Mutations in a nanobody designed against an HTH MarR-type protein

The target was an HTH MarR-type domain-containing protein from unclassified Candidatus Micrarchaeota, possibly a single domain of it.

Target sequence: MDNLRPLLKLKACRSILALKDVTQEWYISKLAGQSEATYVFTTCLVRKLQNLGLVECKPKGRAKIVKLTEKGMSLANSLEDMVKLTKLSANP

Starting nanobody, numbered sequentially along the chain: EVQLQASGGGLVQAGGSLRLSCAASRSISELWYTGWYRQAPGKQRELVASIFLRGLTNYPDSVKGRFAISRDNAENTVYLQMNSLKPEDTAVYYCNTQEEWGDAFWGQGTQVTVSS

This is the structural model for those sequences.
């Protein structure tokens, strides 16, 4: 539960789901913008995800590029399934 | 640089099948990610299938159970098997490949048209 709780916050879920789009180059400020989160929140989230083996990061110039690992993509798929279940009551 | 040739599109009746091919100019064992995308006129390009180097596949709900992505390392080709086709699957289909920490490459589109 301790490692899961911060990942279930709305802005964390938005960030993890955004990373599923592998055609985008996800530097920290872009990910924060997409998730409507602060840069500091997103940096802390990425650090937690990296410690759990869910993302990898590579510096590119002054930016840090973030990608899901395959473990991270599997988690993102599970989160997406949870989100879809909550939308069924609003979708006919 | 990786060059991609997408092929296999065409006209098919609803309920029919097509297999798209995305042939790469070099070994696909160096390609961390391959995805098939489609774009209908006036709409945004959307993912329809992807496969990662270690075999993880992903599909949106709109095609899950109907489309299957696979790779053939000997042919340097990634395939998209499309079954139970519907008119809403009508679009130009593109393949995209990526090196893990390198560049992304797009193929030319192949038109898929599904008539009712």
């Amino acid at each position: 539960m301790d490692n899961l709780r911060p990942l279930l916050k709305l802005k964390a879920c938005r960030s993890i789901l955004a990373l599923k789009d592998v055609t985008q180059e996800w530097y920290i400020s872009k990910l924060a913008g997409q998730s409507e989160a602060t840069y500091v929140f997103t940096t802390c989230l990425v650090r937690k995800l990296q410690n759990l083996g869910l993302v990898e990061c590579k510096p590119k110039g002054r930016a840090k590029i973030v990608k899901l690992t395959e473990k991270g993509m599997s988690l993102a798929n599970s989160l997406e399934d949870m989100v879809k279940l909550t939308k069924l009551s609003a979708n006919p | 640089e990786v060059q991609l040739q997408a092929s296999g599109g065409g006209l098919v009746q609803a309920g029919g099948s097509l297999r798209l091919s995305c042939a790469a100019s070099r070994s696909i064992s160096e390609l961390w990610y391959t995805g098939w995308y489609r774009q209908a006129p006036g709409k945004q390009r959307e993912l329809v299938a992807s496969i990662f180097l270690r075999g993880l596949t992903n599909y949106p709900d709109s095609v899950k159970g109907r489309f299957a992505i696979s790779r053939d390392n000997a042919e340097n080709t990634v395939y998209l098997q499309m079954n139970s086709l519907k008119p809403e699957d009508t679009a130009v289909y593109y393949c995209n490949t990526q090196e893990e920490w390198g560049d992304a490459f797009w193929g030319q589109g192949t038109q898929v048209t599904v008539s009712s």

All structures and outcomes here were computed from models of the binding interface rather than measured.

The first step made the mutation Trp32→Ile in the binder's CDR1, and it was predicted to hurt binding relative to the starting design, which served as the baseline. The tryptophan had rested against Val22 and Lys67 of the target. With isoleucine, the binder could not be placed reliably, so its new contacts were unknown. A broad indole ring can span a valine and the hydrocarbon stem of a lysine, and a short, branched side chain probably could not cover the same surface.

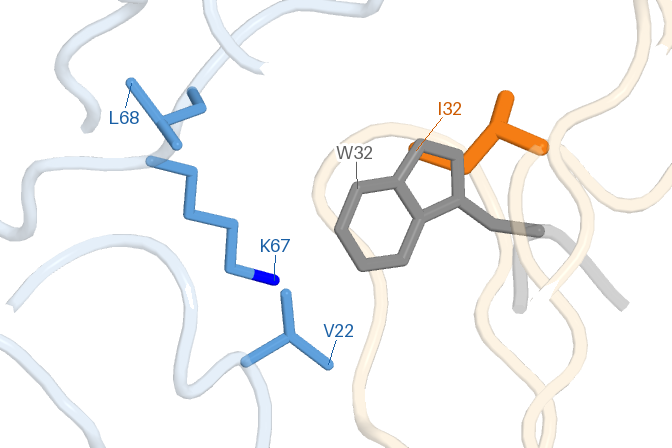
Trp32→Ile near Val22, Lys67 and Leu68, with the old side chain in gray, the new one in orange and target residues in blue. These views use one predicted model apiece and draw its polar contacts as dashes; a bond that most other predictions lack is treated as absent in the text.

Swapping in Phe52→Leu and Leu56→Tyr in CDR2, together with Glu99→Trp in CDR3, left a weaker predicted binder. In the baseline, Phe52 lay against the target's Glu70 and Met73, Leu56 also met Met73, and Glu99 only grazed Lys67. The variant had no dependable binding position. Redistributing bulk around Met73 may have spoiled the fit, but the loss could not be assigned to any one mutation.

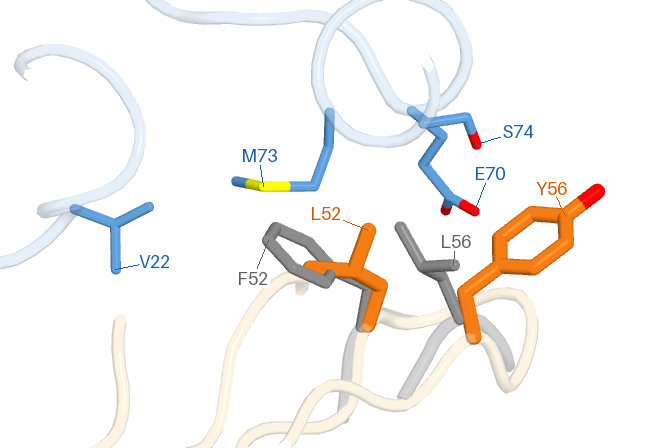
Phe52→Leu and Leu56→Tyr, overlaid on the earlier design's pose, with target Val22, Glu70, Met73 and Ser74.

Predicted affinity for the Leu53→Ser variant stayed about the same. This CDR2 leucine had made only glancing contact with the target's Glu70, whereas serine formed a hydrogen bond to it. A hydroxyl is a natural partner for glutamate, but such a bond may merely replace one made with water, which could explain the lack of gain. Leucine was retained.

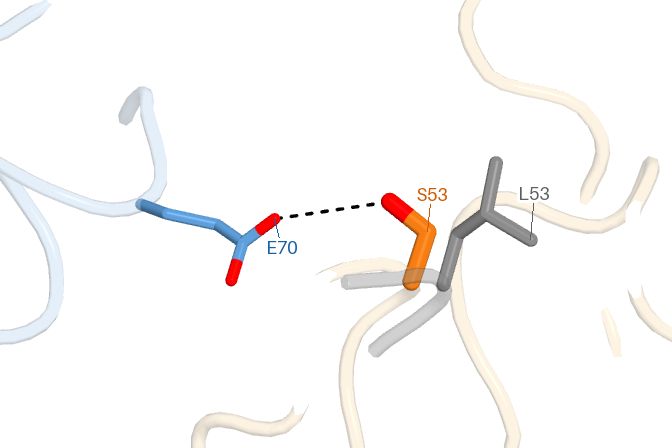
Leu53→Ser beside target Glu70.

The next step, Gln98→Met in CDR3, made little difference to modelled binding. Glutamine had leaned on the target's Val22 and hydrogen-bonded to its backbone. Methionine gave up that bond but touched Thr23 as well as Val22. The added nonpolar contact apparently offset the lost polar one, and the baseline was unchanged.

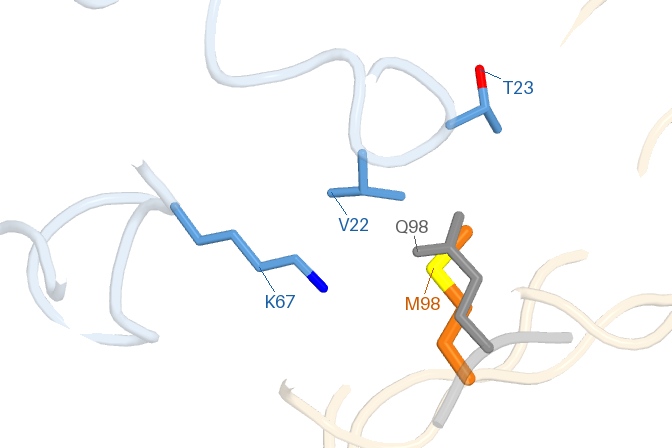
Gln98→Met with target Val22, Thr23 and Lys67.

Introducing Trp32→Glu left the nanobody a weaker binder in the prediction. Glutamate might in principle have paired with the target's Lys67, but the contacts of tryptophan with that residue and Val22 gave way to an uncertain placement. Since both a nonpolar and an acidic replacement had fared worse, the large ring itself seemed to matter.

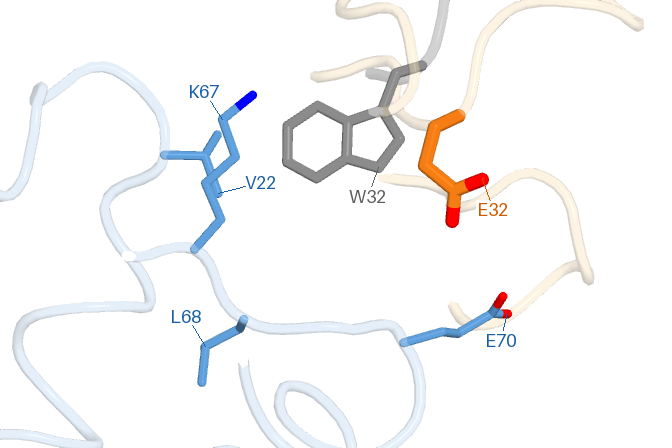
Trp32→Glu with target Val22, Lys67, Leu68 and Glu70.

Computed affinity for the Phe52→Met variant went up. Methionine lay against the same helical target residues as phenylalanine, Glu70 and Met73, while the binder's nearby Leu56 gained contact with Ser74. A flexible, unbranched side chain may have let CDR2 settle more closely onto the helix than a rigid ring allowed. This variant became the baseline.

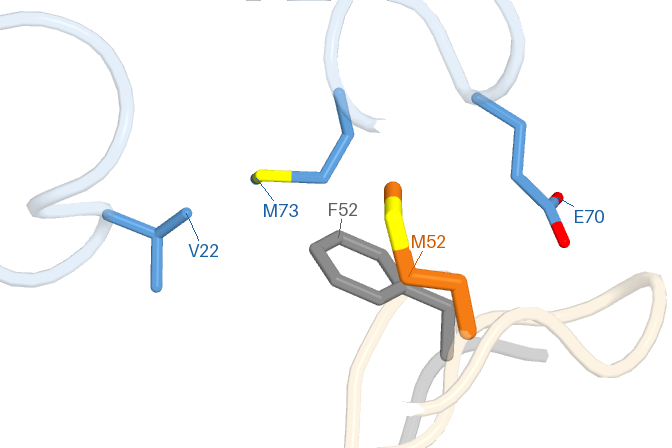
Phe52→Met with target Val22, Glu70 and Met73.

Leu56→His came next, and it was predicted to hurt binding severely. In the new baseline, leucine nestled against the target's Glu70, Met73 and Ser74, and its backbone hydrogen-bonded to Glu70. The histidine variant yielded no trustworthy arrangement. A flat, polar ring was probably a poor substitute for an aliphatic side chain fitted so closely to the helix.

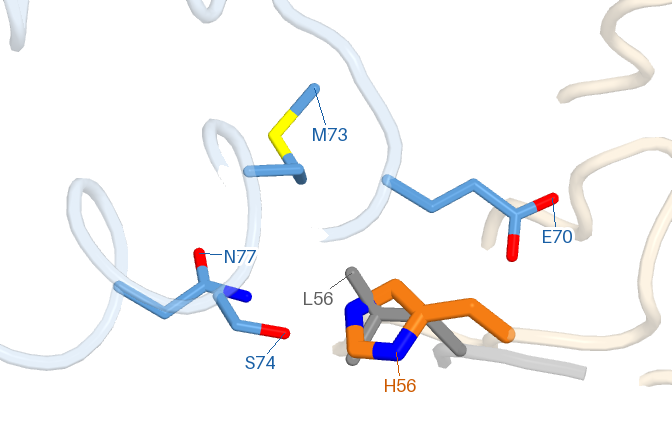
Leu56→His with target Glu70, Met73, Ser74 and Asn77.

Swapping in Trp32→Met, Tyr33→Lys and Leu53→Val produced a much weaker predicted binder. Both CDR1 aromatics had touched the target's Val22, with Trp32 also reaching Lys67, while Leu53 only brushed Glu70. The variant's position on the target was unresolved. Removing both rings and bringing a charge toward the nonpolar valine was a plausible cause, although the mutations were not separated.

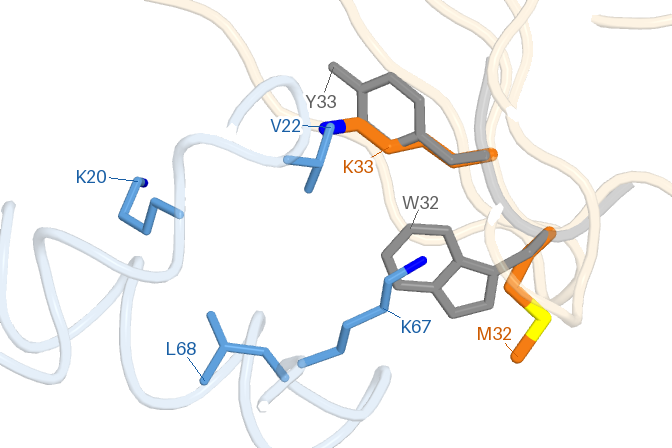
Trp32→Met and Tyr33→Lys, overlaid on the earlier design's pose, with target Lys20, Val22, Lys67 and Leu68.

Predicted affinity for the variant combining Met52→Phe, Leu53→Ser and Glu100→Arg stayed roughly level. In CDR3, Glu100 had sat close to the like-charged Glu56 of the target. Arginine made a salt bridge there instead and kept the backbone hydrogen bond to Lys67. Ser53 again bonded to Glu70, and Phe52 still met Glu70 and Met73. However, the binder's Gly55 lost its backbone bond to Glu70, and Leu56 lost its packing against Glu70 and Ser74. Better charge pairing may have been cancelled by a looser CDR2, and none of these mutations was kept.

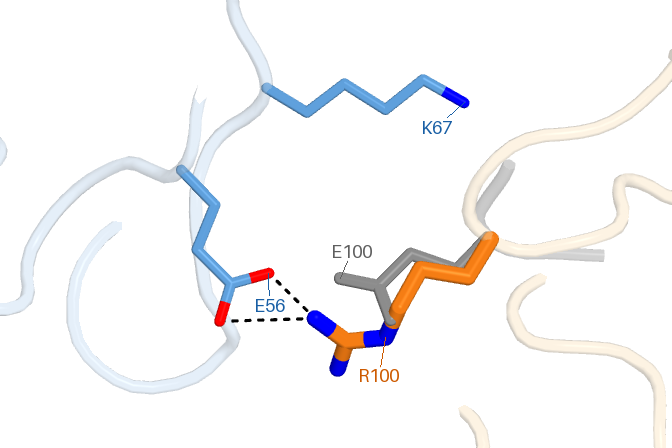
Glu100→Arg with target Glu56 and Lys67.

The following step joined Tyr33→Phe, Gly55→Asp and Leu56→Gly, and it greatly harmed modelled binding. Tyr33 had contacted the target's Val22, the backbones of Gly55 and Leu56 had bonded to Glu70, and the leucine side chain had covered Glu70, Met73 and Ser74. No reliable complex emerged. Deleting that side chain was a likely contributor, given the earlier sensitivity of position 56, but this step could not establish it.

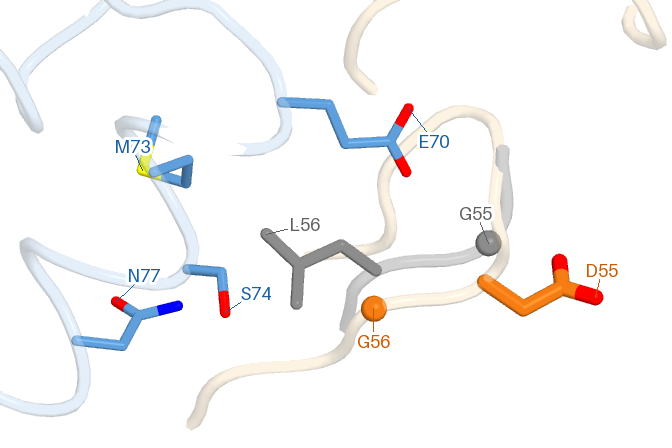
Leu56→Gly and Gly55→Asp with target Glu70, Met73, Ser74 and Asn77.

Putting in Tyr33→Ala alone left the nanobody a far weaker binder by prediction. Tyrosine had rested on the target's Val22, and with alanine the binder could no longer be positioned with confidence. A methyl group was probably too small to cover the valine or to support the surrounding binder loops.

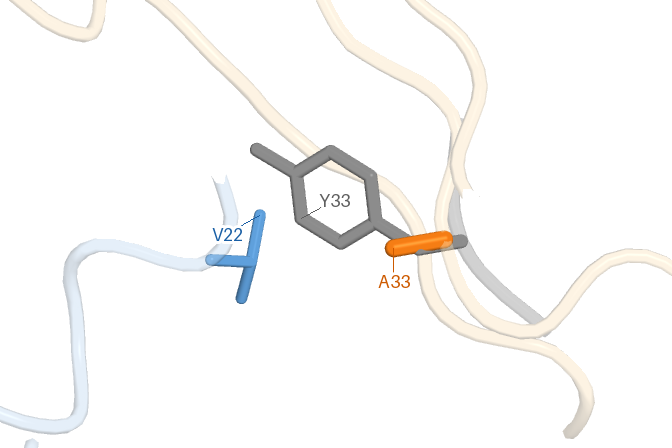
Tyr33→Ala beside target Val22.

Expected affinity for the Thr57→Ile variant was essentially unchanged. This CDR2 threonine had only skimmed the target's Asn77, and isoleucine made no persistent contact. Extra nonpolar surface presumably had nothing to bury itself against, and threonine was retained.

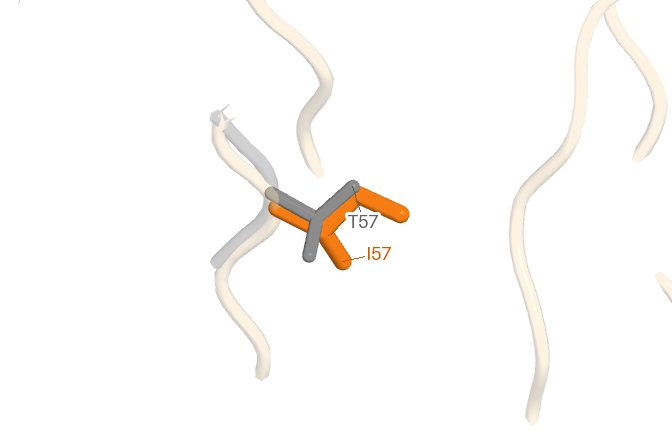
Thr57→Ile, with no target residue close enough to be drawn.

The combination of Leu53→Asn, Leu56→Tyr and Trp101→Tyr was predicted to hurt binding badly. Leu53 was peripheral, but Leu56 fitted against the target helix, and Trp101 in CDR3 spread across the strand residues Glu56, Cys57, Lys58, Ile65 and Lys67. The variant's placement was too uncertain to reveal new contacts. Crowding at position 56, a smaller ring at 101, or both could have been responsible.

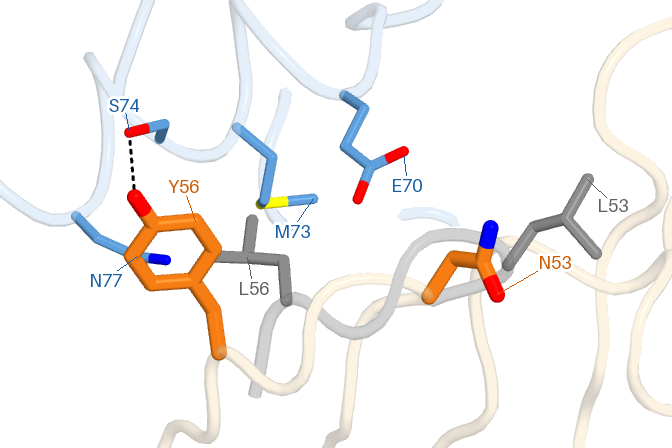
Leu56→Tyr and Leu53→Asn with target Glu70, Met73, Ser74 and Asn77.

Swapping in Asn58→Thr in CDR2 gave a stronger predicted binder. Asparagine had hydrogen-bonded to the target's Asn77 in the starting design, but in the current baseline it made only faint contact with Asn77 and Lys20. Threonine both bonded to Asn77 and sat snugly against it. Its compact, branched side chain may have held a hydroxyl in place while adding a methyl group for packing. The mutation joined Met52 in the baseline.

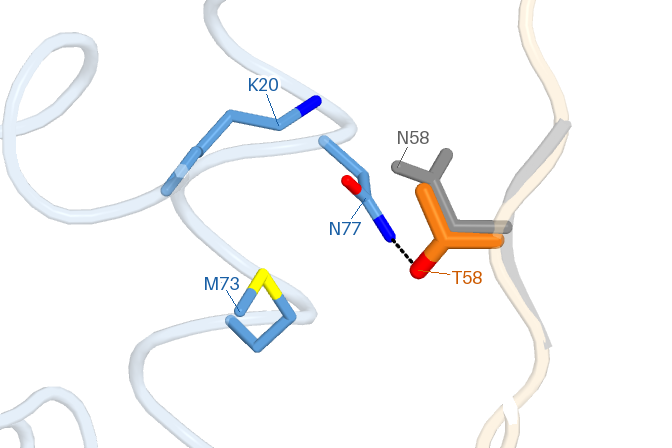
Asn58→Thr with target Lys20, Met73 and Asn77.

Predicted affinity for the Leu53→Lys variant stayed about where it was. Lysine offered a charge complementary to the target's Glu70, yet it merely grazed that residue, as leucine had, and formed no salt bridge. Proximity to an opposite charge was apparently insufficient, and the baseline stood.

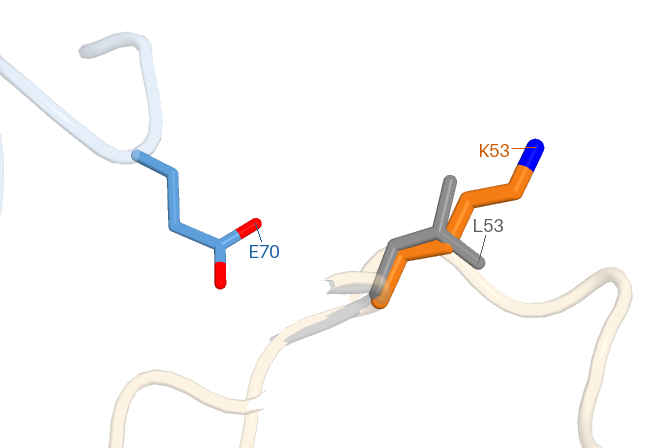
Leu53→Lys beside target Glu70.

The next step combined Leu53→Lys, Arg54→Gln and Glu100→Leu, and it was predicted to help binding. Lys53 remained marginal. Gln54, like arginine, lay against the target's Glu70 and bonded to it through the backbone. Leu100 preserved the backbone bond to Lys67, added side-chain contact with that lysine and removed the negative charge near Glu56. Relieved repulsion and added packing offered a plausible explanation, particularly as Lys53 alone had been neutral, but neither Leu100 nor Gln54 was tested alone. All three mutations entered the baseline.

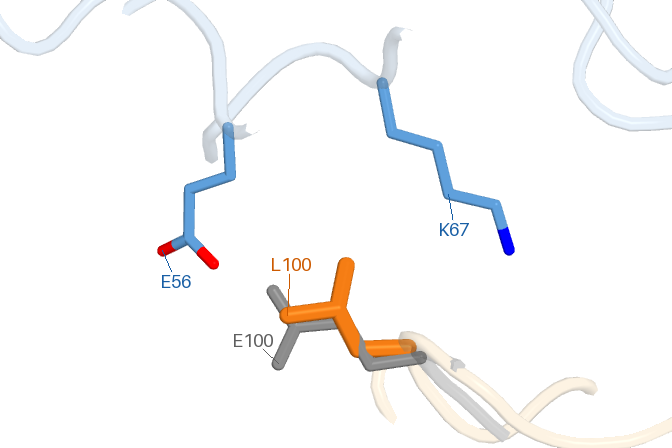
Glu100→Leu with target Glu56 and Lys67.

Introducing Tyr33→Ile, Thr34→His and Gly55→Asp left an about equally good binder in the models. Isoleucine maintained contact with the target's Val22, position 34 had no lasting target contact before or after, and Asp55 kept the backbone bond to Glu70. The binder's Trp32 also gained a hydrogen bond to the backbone of Leu68. The set was not adopted, but its tolerance suggested that Asp55 had not been the main problem in the earlier variant containing Gly56.

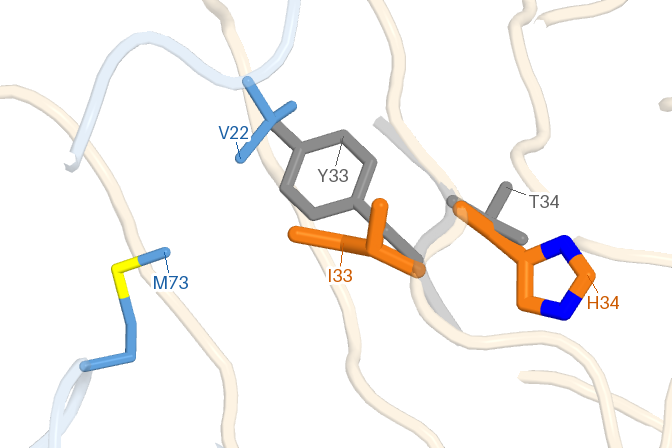
Tyr33→Ile and Thr34→His with target Val22 and Met73.

Computed affinity for the variant with only Tyr33→Ile also stayed about the same. Isoleucine again took over the contact with the target's Val22, and the bond from Trp32 to Leu68 reappeared without a net benefit. Set beside the alanine result, this suggested that position 33 needed nonpolar bulk but not necessarily a ring. Tyrosine was retained.

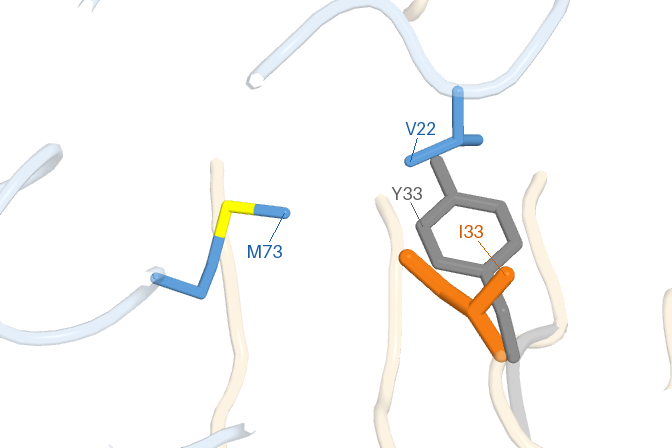
Tyr33→Ile with target Val22 and Met73.

The best design overall carried Phe52→Met, Leu53→Lys, Arg54→Gln, Asn58→Thr and Glu100→Leu. Its predicted binding was far better than that of the starting nanobody, although confidence in the modelled interface was only moderate.

Final sequence: EVQLQASGGGLVQAGGSLRLSCAASRSISELWYTGWYRQAPGKQRELVASIMKQGLTTYPDSVKGRFAISRDNAENTVYLQMNSLKPEDTAVYYCNTQELWGDAFWGQGTQVTVSS

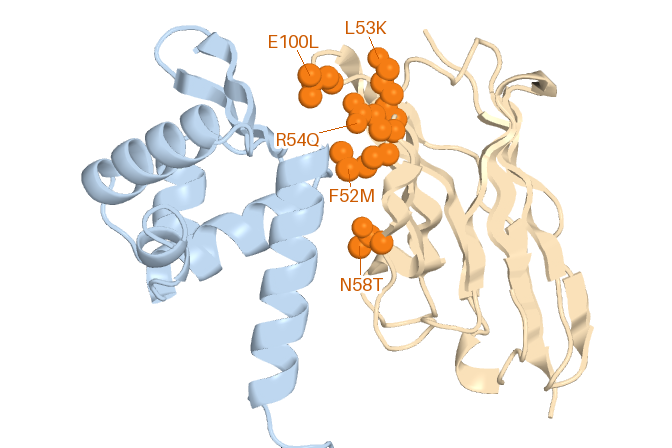
The whole final complex, with the target in pale blue, the binder in pale orange and side chains that differ from the start as orange spheres.

Around the target's Val22 and Lys67, the predictions favored substantial nonpolar cover: tryptophan at binder position 32, and tyrosine or isoleucine at 33. Position 98 accepted glutamine or methionine. On the target's strands, Trp101 supplied a broad contact, and the best design paired it with leucine at 100 in place of an acid near Glu56, though neither position was tested in isolation.

Along the target helix bearing Glu70, Met73, Ser74 and Asn77, the predictions favored flexible methionine at binder position 52, leucine at 56 and threonine at 58, with the backbone of residues 54 to 56 hydrogen-bonded to Glu70. The framework added contacts that were never varied: Tyr37 and Trp106 against the target's Thr23, and salt bridges from Asp61 to its Lys84 and from Lys64 to its Asp81. Binder positions 53 and 57 offered little to gain with the residues tried.

The changes to avoid, on these predictions, were replacing Trp32 with a smaller side chain, trimming position 33 to alanine and exchanging Leu56, since every variant with histidine, tyrosine or glycine there fared worse. New hydrogen bonds and salt bridges did not guarantee improvement, whereas every predicted gain kept the existing nonpolar contacts and added close packing beside them.